# Substitutions in a minibinder against a Synechococcales S4 domain protein

The binder covers a surface made largely of strands and loops on the RNA-binding S4 domain-containing protein from Synechococcales. This surface includes the edge of the N-terminal strand, a proline-rich stretch beyond it, and a loop bearing a tryptophan. All structures and binding effects described here come from computation rather than measurement.

Target sequence: MAVRFELRPVAELALPAPRPQRDLHTVEASQRLDAVASAGFGLSRNRMATLIREGAVRINWKVVTSPSRELAVGERVQLEGRGELRVEGVSETKRGCWRIHLIRS

Starting binder, 75 residues: MTFEEWLSRLPGSDAREIMARIREVREKLEAGEPFDVERSFRLPNGDPAQLFTIAGHEFLFIPKDDELTIIVLLQ

A model of the two together, with the target as the first chain:
């Protein structure tokens, strides 16, 4: 990965104010990207899978096109035009499902 | 002024800490692994940006495609 350096006075940058964050809790049968992201962004699972396959989704800043990619605690999911989800917590339920805490921003 | 010139004006321990953190972030980005950030936001052009404070200096890290742009925020 190539690295470029710039030096910029902070006054020259229009840095945005911090965006509001929202906690969201969901229970899913799996930690798959399509399942978790559809719940987090409020989309149908089929629509989410289409967006993933089209390259609109990044995990940890890298494009991911596999809807079945499993998410782990600490990972960030970005959807073009809709913002970001961070996986804050994952725990297994007694019935073998996954309780997932997301931060949406 | 270049980044190398700016870095050379810092105490050696600060320069080492800055470069170690940059190396860590670069490695995690290449591996697709998460890393802690102080703030995450989008620039006006839509690019994602991460804010870090390292050795008392502020940086923006802007990962895009196969390149990482690091901006030293001068006060």
């Amino acid at each position: 990965m190539a690295v470029r350096f710039e030096l910029r006075p902070v006054a020259e940058l229009a840095l945005p104010a911090p965006r509001p964050q929202r906690d969201l809790h969901t229970v899913e049968a799996s930690q798959r990207l399509d399942a978790v992201a559809s719940a987090g962004f409020g989309l149908s699972r089929n629509r989410m899978a289409t967006l993933i396959r089209e390259g609109a989704v990044r995990i940890n800043w890298k494009v991911v096109t596999s809807p079945s990619r499993e998410l782990a605690v600490g990972e960030r999911v970005q959807l073009e035009g809709r913002g970001e989800l961070r996986v804050e917590g994952v725990s297994e339920t007694k019935r073998g499902c996954w309780r997932i805490h997301l931060i949406r921003s | 002024m270049t980044f190398e010139e700016w870095l050379s004006r810092l105490p050696g321990s600060d320069a080492r800490e800055i470069m170690a953190r940059i190396r860590e972030v670069r490695e995690k980005l290449e591996a697709g692994e998460p890393f802690d950030v102080e703030r995450s936001f989008r620039l006006p052009n839509g690019d994602p940006a991460q804010l870090f404070t390292i050795a008392g200096h502020e940086f923006l890290f802007i990962p895009k495609d196969d390149e990482l742009t690091i901006i030293v925020l001068l006060q």

The binder's fourth strand pairs with the target's N-terminal strand through backbone hydrogen bonds, while its helices cover target Val3, Phe5 and Leu7. Its first strand meets target Leu15, Pro16 and Pro18, and several of its side chains surround target Trp61. Each variant is compared with the parent sequence, meaning the best design up to that point.

## The paired strand and its flanking contacts

The first variant changes binder proline 48 to alanine in the second strand, where the proline ring rests against target Trp61. Predicted binding is essentially unchanged, and the parent sequence stays. Alanine makes no lasting contact with the target, while binder Asp65 gains a salt bridge to target Arg58. The ring contact appears dispensable.

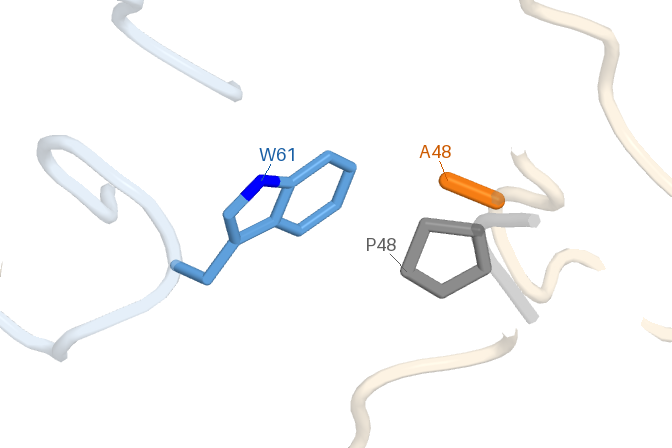
Binder proline 48 to alanine beside target Trp61, with the old side chain in gray, the new one in orange and the target in blue. Dashes in these pictures mark polar contacts in a single prediction; the text follows the consensus of the predictions, so the two can differ.

In the fourth strand, glutamate 67 to asparagine replaces a side chain lying against target Ala2 and Arg4. The variant matches the parent sequence in silico and is not kept. Asparagine only grazes target Met1 and Ala2, and binder Leu68 picks up target Val3, so a negative charge seems unnecessary here.

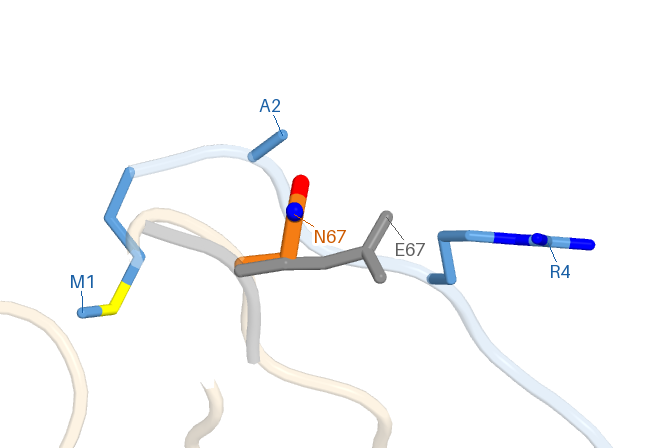
Binder glutamate 67 to asparagine, with target Met1, Ala2 and Arg4.

Isoleucine 70 to lysine alters the middle of the same strand. The isoleucine contacts target Val3 and Phe5, and its backbone pairs with target Arg4 and Glu6. Predicted binding is far weaker, and the substitution is dropped. The binder can no longer be placed reliably on the target. A likely cause is the cost of burying a charge among nonpolar side chains, right where the strands join.

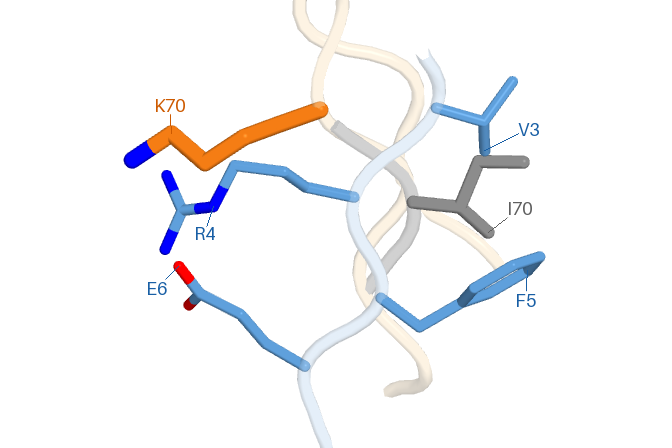
Binder isoleucine 70 to lysine, laid onto the earlier design's pose, with target Val3, Arg4, Phe5 and Glu6.

In the first strand, phenylalanine 41 to glutamate exchanges a ring touching target Leu15 and Pro16 for an acid. This makes little difference to predicted binding, and phenylalanine is retained. Glutamate has no persistent partner, but binder Leu60, Leu68 and Ile71 gain contacts with target Leu15, Val3 and Leu13, respectively, which may compensate.

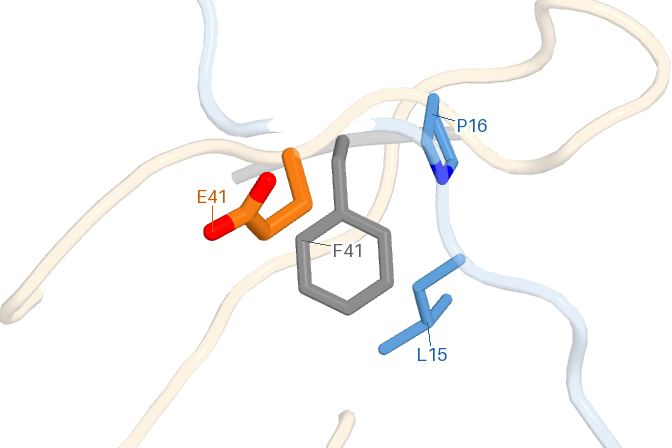
Binder phenylalanine 41 to glutamate, with target Leu15 and Pro16.

The next variant combines phenylalanine 3 to isoleucine, glutamate 30 to proline, leucine 43 to tyrosine and isoleucine 71 to leucine. In the binder's helices, Phe3 touches target Phe5, and Glu30 hydrogen-bonds with target Met1 and Lys62. In its strands, Leu43 brushes target Leu15, and Ile71 lies against target Glu6 and Arg8. The combination underperforms by a wide margin in silico and is discarded. No dependable bound arrangement emerges. Proline could disrupt the second helix, but no single substitution can be blamed.

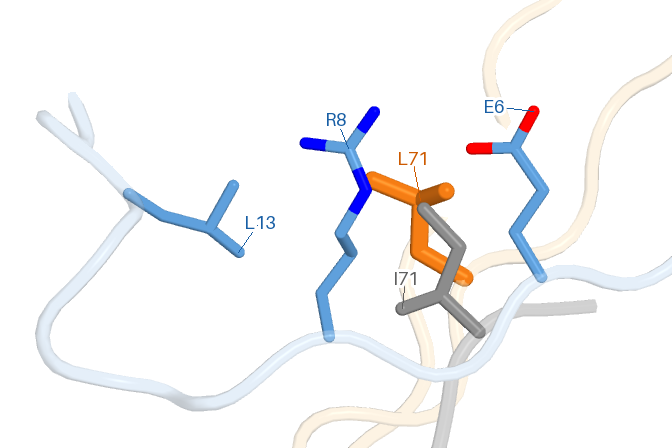
Binder isoleucine 71 to leucine, with target Glu6, Arg8 and Leu13.

## Around target Trp61, Phe5 and Leu15

Glutamine 50 to glycine removes a side chain from the binder's second strand that touches target Trp61. Predicted binding is far stronger, and this variant becomes the parent sequence. Glycine itself holds no consistent contact, but binder Val37 now reaches Trp61 and binder Ser40 hydrogen-bonds to target Gln78. Removing the side chain plausibly lets this face settle closer around the tryptophan. There are apparent costs: binder Arg42 approaches the similarly charged target Arg58, binder Arg26 loses its hydrogen bond to target Met1, and binder Glu67 leaves target Ala2.

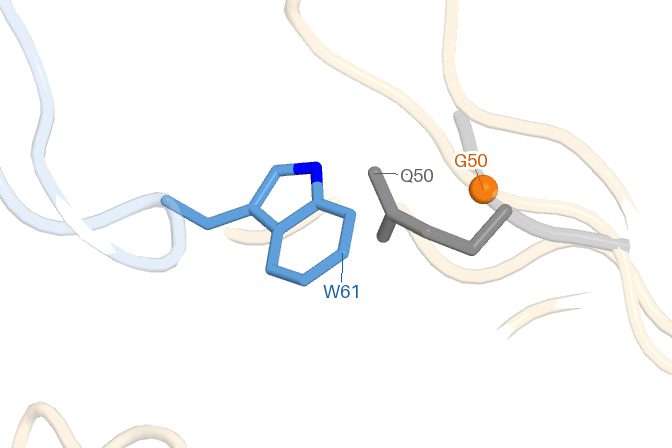
Binder glutamine 50 to glycine, with target Trp61.

Isoleucine 71 to methionine replaces a branched fourth-strand side chain that lies across target Glu6 and Arg8. The two designs perform comparably in silico, so isoleucine stays. Methionine keeps both contacts and extends to target Leu13, while binder Leu60 loses target Leu15. The gain and loss may offset each other.

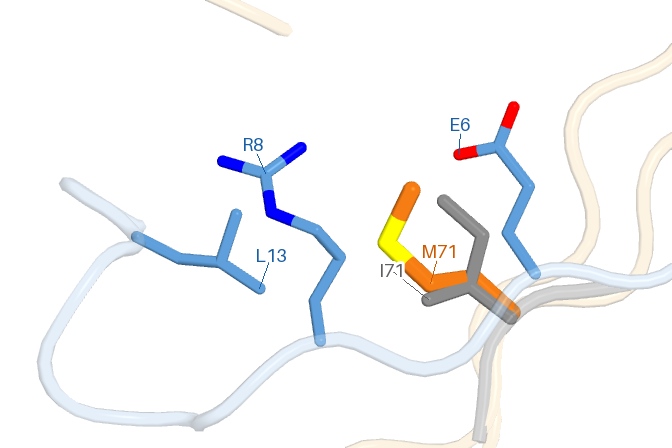
Binder isoleucine 71 to methionine, with target Glu6, Arg8 and Leu13.

In the first helix, phenylalanine 3 to tyrosine adds a hydroxyl to a ring that now touches target Phe5 and Leu7. Predicted binding holds level, and the substitution is not adopted. Tyrosine retains only the Phe5 contact, and binder Glu67 no longer rests on target Arg4. Either aromatic ring seems adequate for covering Phe5.

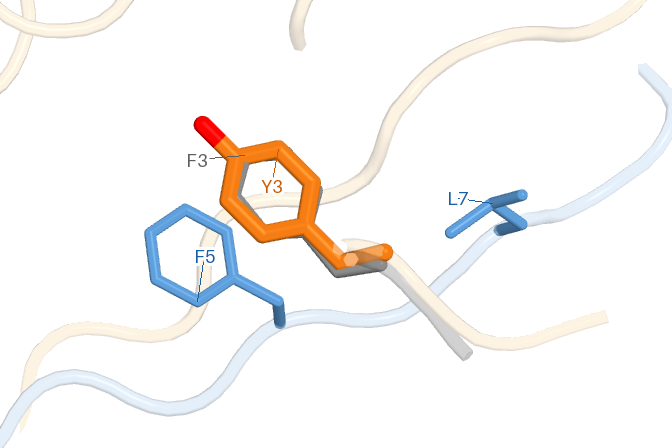
Binder phenylalanine 3 to tyrosine, with target Phe5 and Leu7.

Phenylalanine 41 to arginine puts a long, basic side chain where the ring meets target Leu15 and Pro16. The result is much weaker predicted binding, and the parent sequence stands. Arginine contacts target Leu15 and Pro18 and hydrogen-bonds to the Pro16 backbone. Among other shifts, binder Arg39 loses its own bond to that backbone, and binder Ser40 loses target Gln78. Since glutamate is tolerated here in the starting design, the likelier problem is arginine competing with Arg39, rather than the missing ring.

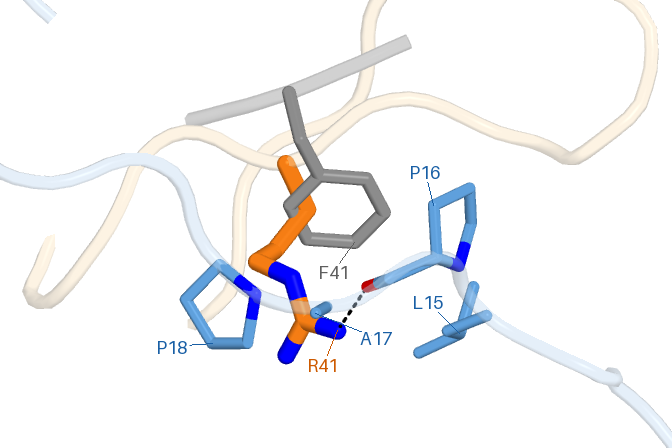
Binder phenylalanine 41 to arginine, with target Leu15, Pro16, Ala17 and Pro18.

Valine 37 to tryptophan enlarges a binder loop residue that sits against target Trp61. This variant greatly underperforms in silico and is set aside. The new tryptophan touches target Trp61 and Arg76, and its backbone hydrogen-bonds to the latter. However, binder Phe35, Pro48 and Leu60 lose target Trp61, Arg58 and Leu15, respectively. The bulky ring probably wedges apart surfaces that fit around valine.

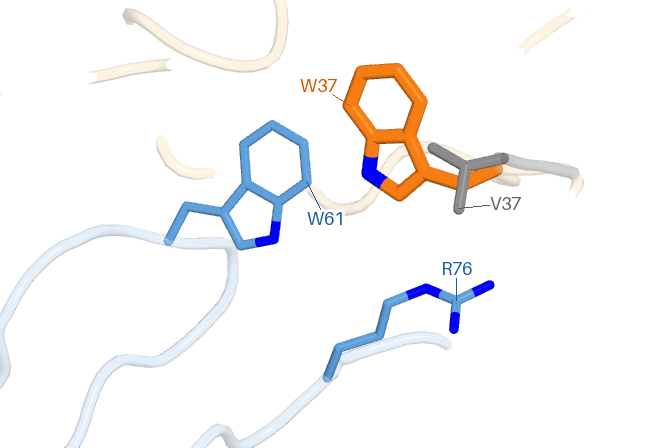
Binder valine 37 to tryptophan, with target Trp61 and Arg76.

## The second helix and the start of the paired strand

Glutamate 17 to arginine reverses a charge in the binder's second helix, at a position with no sustained target contact. Predicted binding is stronger, and the substitution joins Gly50 in the parent sequence. Arginine also stays clear of the target, so the contacts do not explain the result. An effect on the binder's fold or overall charge is possible.

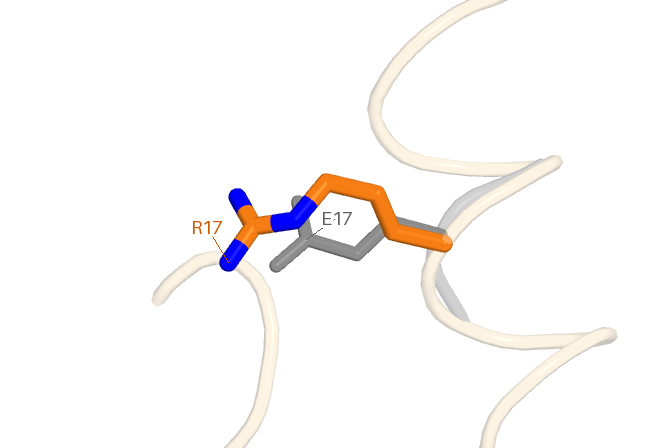
Binder glutamate 17 to arginine, with no target residue near enough to be drawn.

Glutamate 67 to aspartate shortens a fourth-strand side chain that now forms a salt bridge with target Arg4. No appreciable change in predicted binding follows, and glutamate remains. Aspartate merely skims target Met1 and Ala2, and both the bridge and the hydrogen bond from binder Thr69 to Arg4 disappear. Together with the asparagine variant, this suggests that the side chain at 67 contributes little.

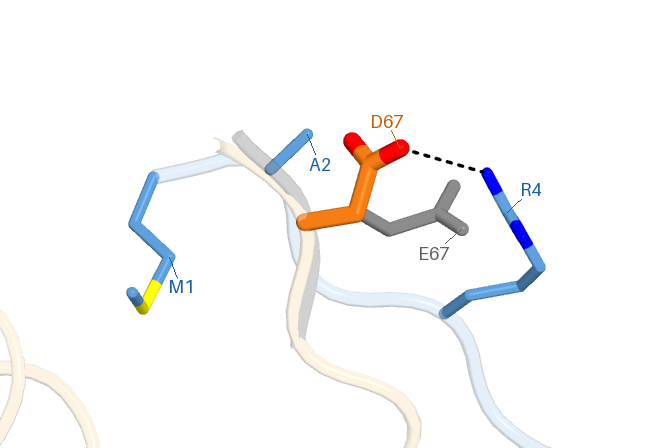
Binder glutamate 67 to aspartate, with target Met1, Ala2 and Arg4.

## The face opposite target Arg58 and Trp61

One variant brings together aspartate 36 to glutamate in a binder loop with proline 48 to alanine, alanine 49 to serine and threonine 53 to arginine in the second strand. Beforehand, Pro48 rests on target Arg58, Ala49 lightly touches target Trp61, and the other two have no regular target partner. The set outperforms the parent sequence in silico, and all four are carried forward. Binder Glu36 forms a salt bridge with target Arg86, Ala48 keeps the Arg58 contact, and the Ser49 backbone hydrogen-bonds to Trp61. Binder Arg53 remains unengaged, and Leu29 loses target Met1. The longer acid's reach and the new backbone bond may both help, but their effects cannot be separated.

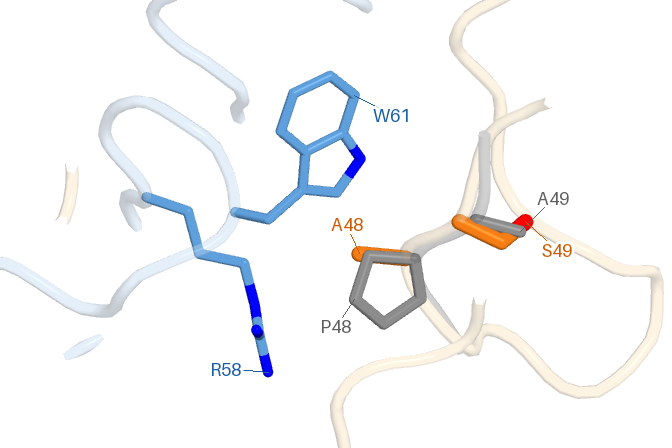
Binder proline 48 to alanine and alanine 49 to serine, with target Arg58 and Trp61.

Alanine 48 to proline reverses one of those substitutions, at the contact with target Arg58. Predicted binding is about the same, so alanine stays. Proline touches Arg58 too. The two residues again look interchangeable, implying that the preceding gain arises among the other three substitutions.

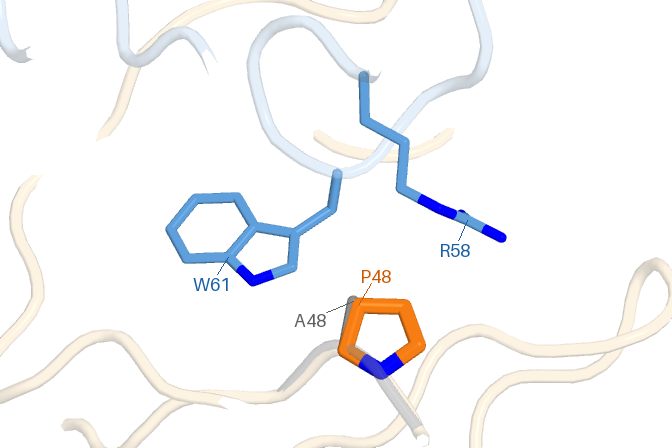
Binder alanine 48 to proline, with target Arg58 and Trp61.

Glycine 50 to asparagine adds a side chain where the binder only just meets target Trp61. Binding is predicted to be far weaker, and glycine is kept. Asparagine lies against Trp61, and some contacts with target Met1 and Val3 return. Meanwhile, binder Val37 loses Trp61, and binder Ser40 loses its hydrogen bonds to target Gln78 and Glu84. This mirrors the removal of glutamine and suggests that either amide obstructs more useful contacts by its neighbours.

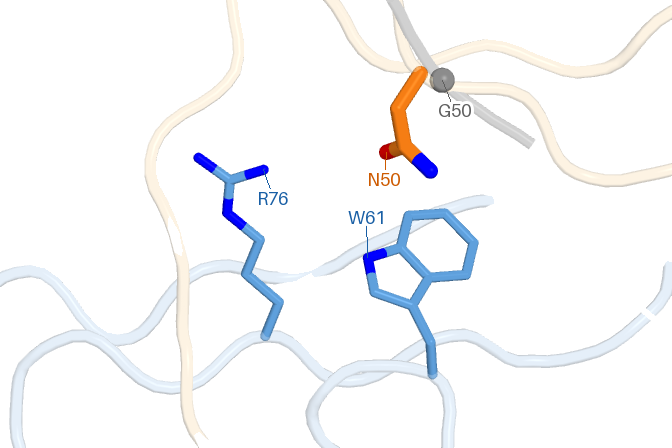
Binder glycine 50 to asparagine, with target Trp61 and Arg76.

## The rim near target Met1 and Asn60

In the second helix, arginine 26 to methionine removes the charge from a position touching target Met1 and Val3. The variant is on a par with the parent sequence in silico and is not taken up. Methionine keeps only Val3, and binder Ser40 loses contact with target Trp61. A long nonpolar chain apparently serves about as well as arginine.

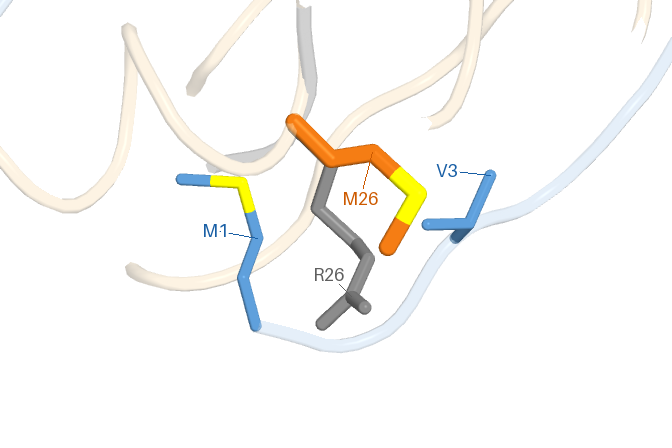
Binder arginine 26 to methionine, with target Met1 and Val3.

Glutamate 30 to leucine, glutamate 33 to glutamine, arginine 39 to glutamate and alanine 48 to glutamate are made together. Binder Glu30 hydrogen-bonds with target Met1 and Lys62, and binder Glu33 grazes target Asn60. Binder Arg39 bonds to the backbone of target Pro16 and Ala17 and leans on Pro18, while binder Ala48 touches target Arg58. Predicted binding is weaker, and none is retained. Leu30 keeps the Met1 contact and the backbone bond to Lys62 but loses the hydrogen bond to Met1. Gln33, Glu39 and Glu48 make only marginal contacts. Elsewhere, binder Ser40 loses target Trp61 and Gln78, and binder Phe41 loses target Leu15. The lost bonds to the target backbone are a plausible cause, although no substitution is isolated.

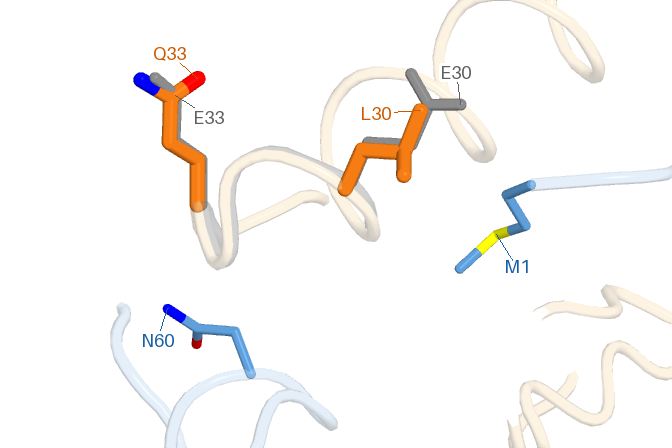
Binder glutamate 30 to leucine and glutamate 33 to glutamine, with target Met1 and Asn60.

Glutamate 33 to histidine changes the binder loop residue that skirts target Asn60. Predicted binding scarcely moves, and the parent sequence is kept. Histidine makes the same faint contact, as expected of a peripheral position.

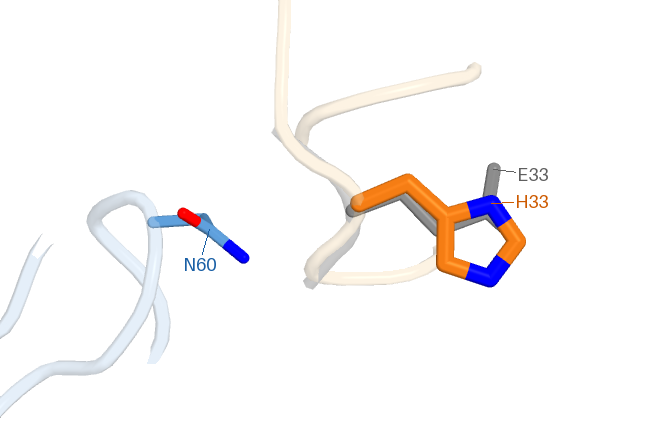
Binder glutamate 33 to histidine, with target Asn60.

## The whole interface

The best design overall carries Arg17, Glu36, Ala48, Ser49, Gly50 and Arg53. Its predicted binding is far stronger than that of the starting design, and its interface is modelled with confidence.

Final binder: MTFEEWLSRLPGSDARRIMARIREVREKLEAGEPFEVERSFRLPNGDASGLFRIAGHEFLFIPKDDELTIIVLLQ

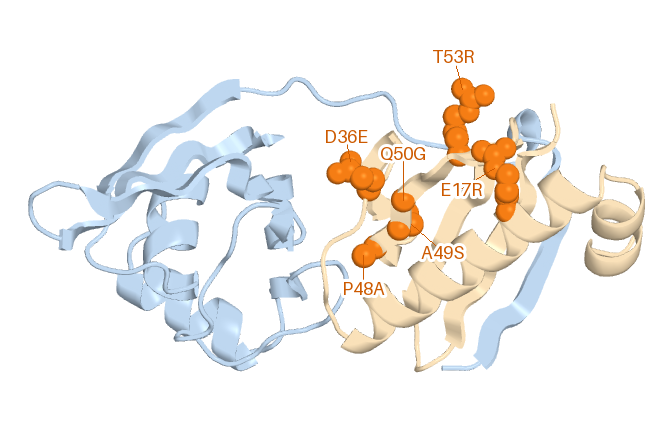
The whole final complex, with the target in pale blue, the binder in pale orange and side chains that differ from the start as orange spheres.

The predictions favor a binder that pairs with the target's N-terminal strand and covers its nonpolar side chains, here using binder Leu68, Ile70, Val72 and Leu74, supported by aromatic residues at 3 and 6. Around target Trp61, they favor leaving room: glycine at binder position 50 and a compact valine at 37, with Ser40 able to reach target Gln78 and Glu84. The preferred design also keeps binder Glu30 and Arg39 bonded to the target backbone. Binder Glu36, Ser49 and Arg53 are favored as a group, and Arg17 without any direct contact.

Binder positions 3, 26, 33, 48, 67 and 71 tolerate the single substitutions tried. The predictions disfavor lysine at 70, arginine at 41, tryptophan at 37 and an amide side chain at 50. At the last three sites, the disfavored residue makes contacts of its own but appears to displace more valuable ones nearby.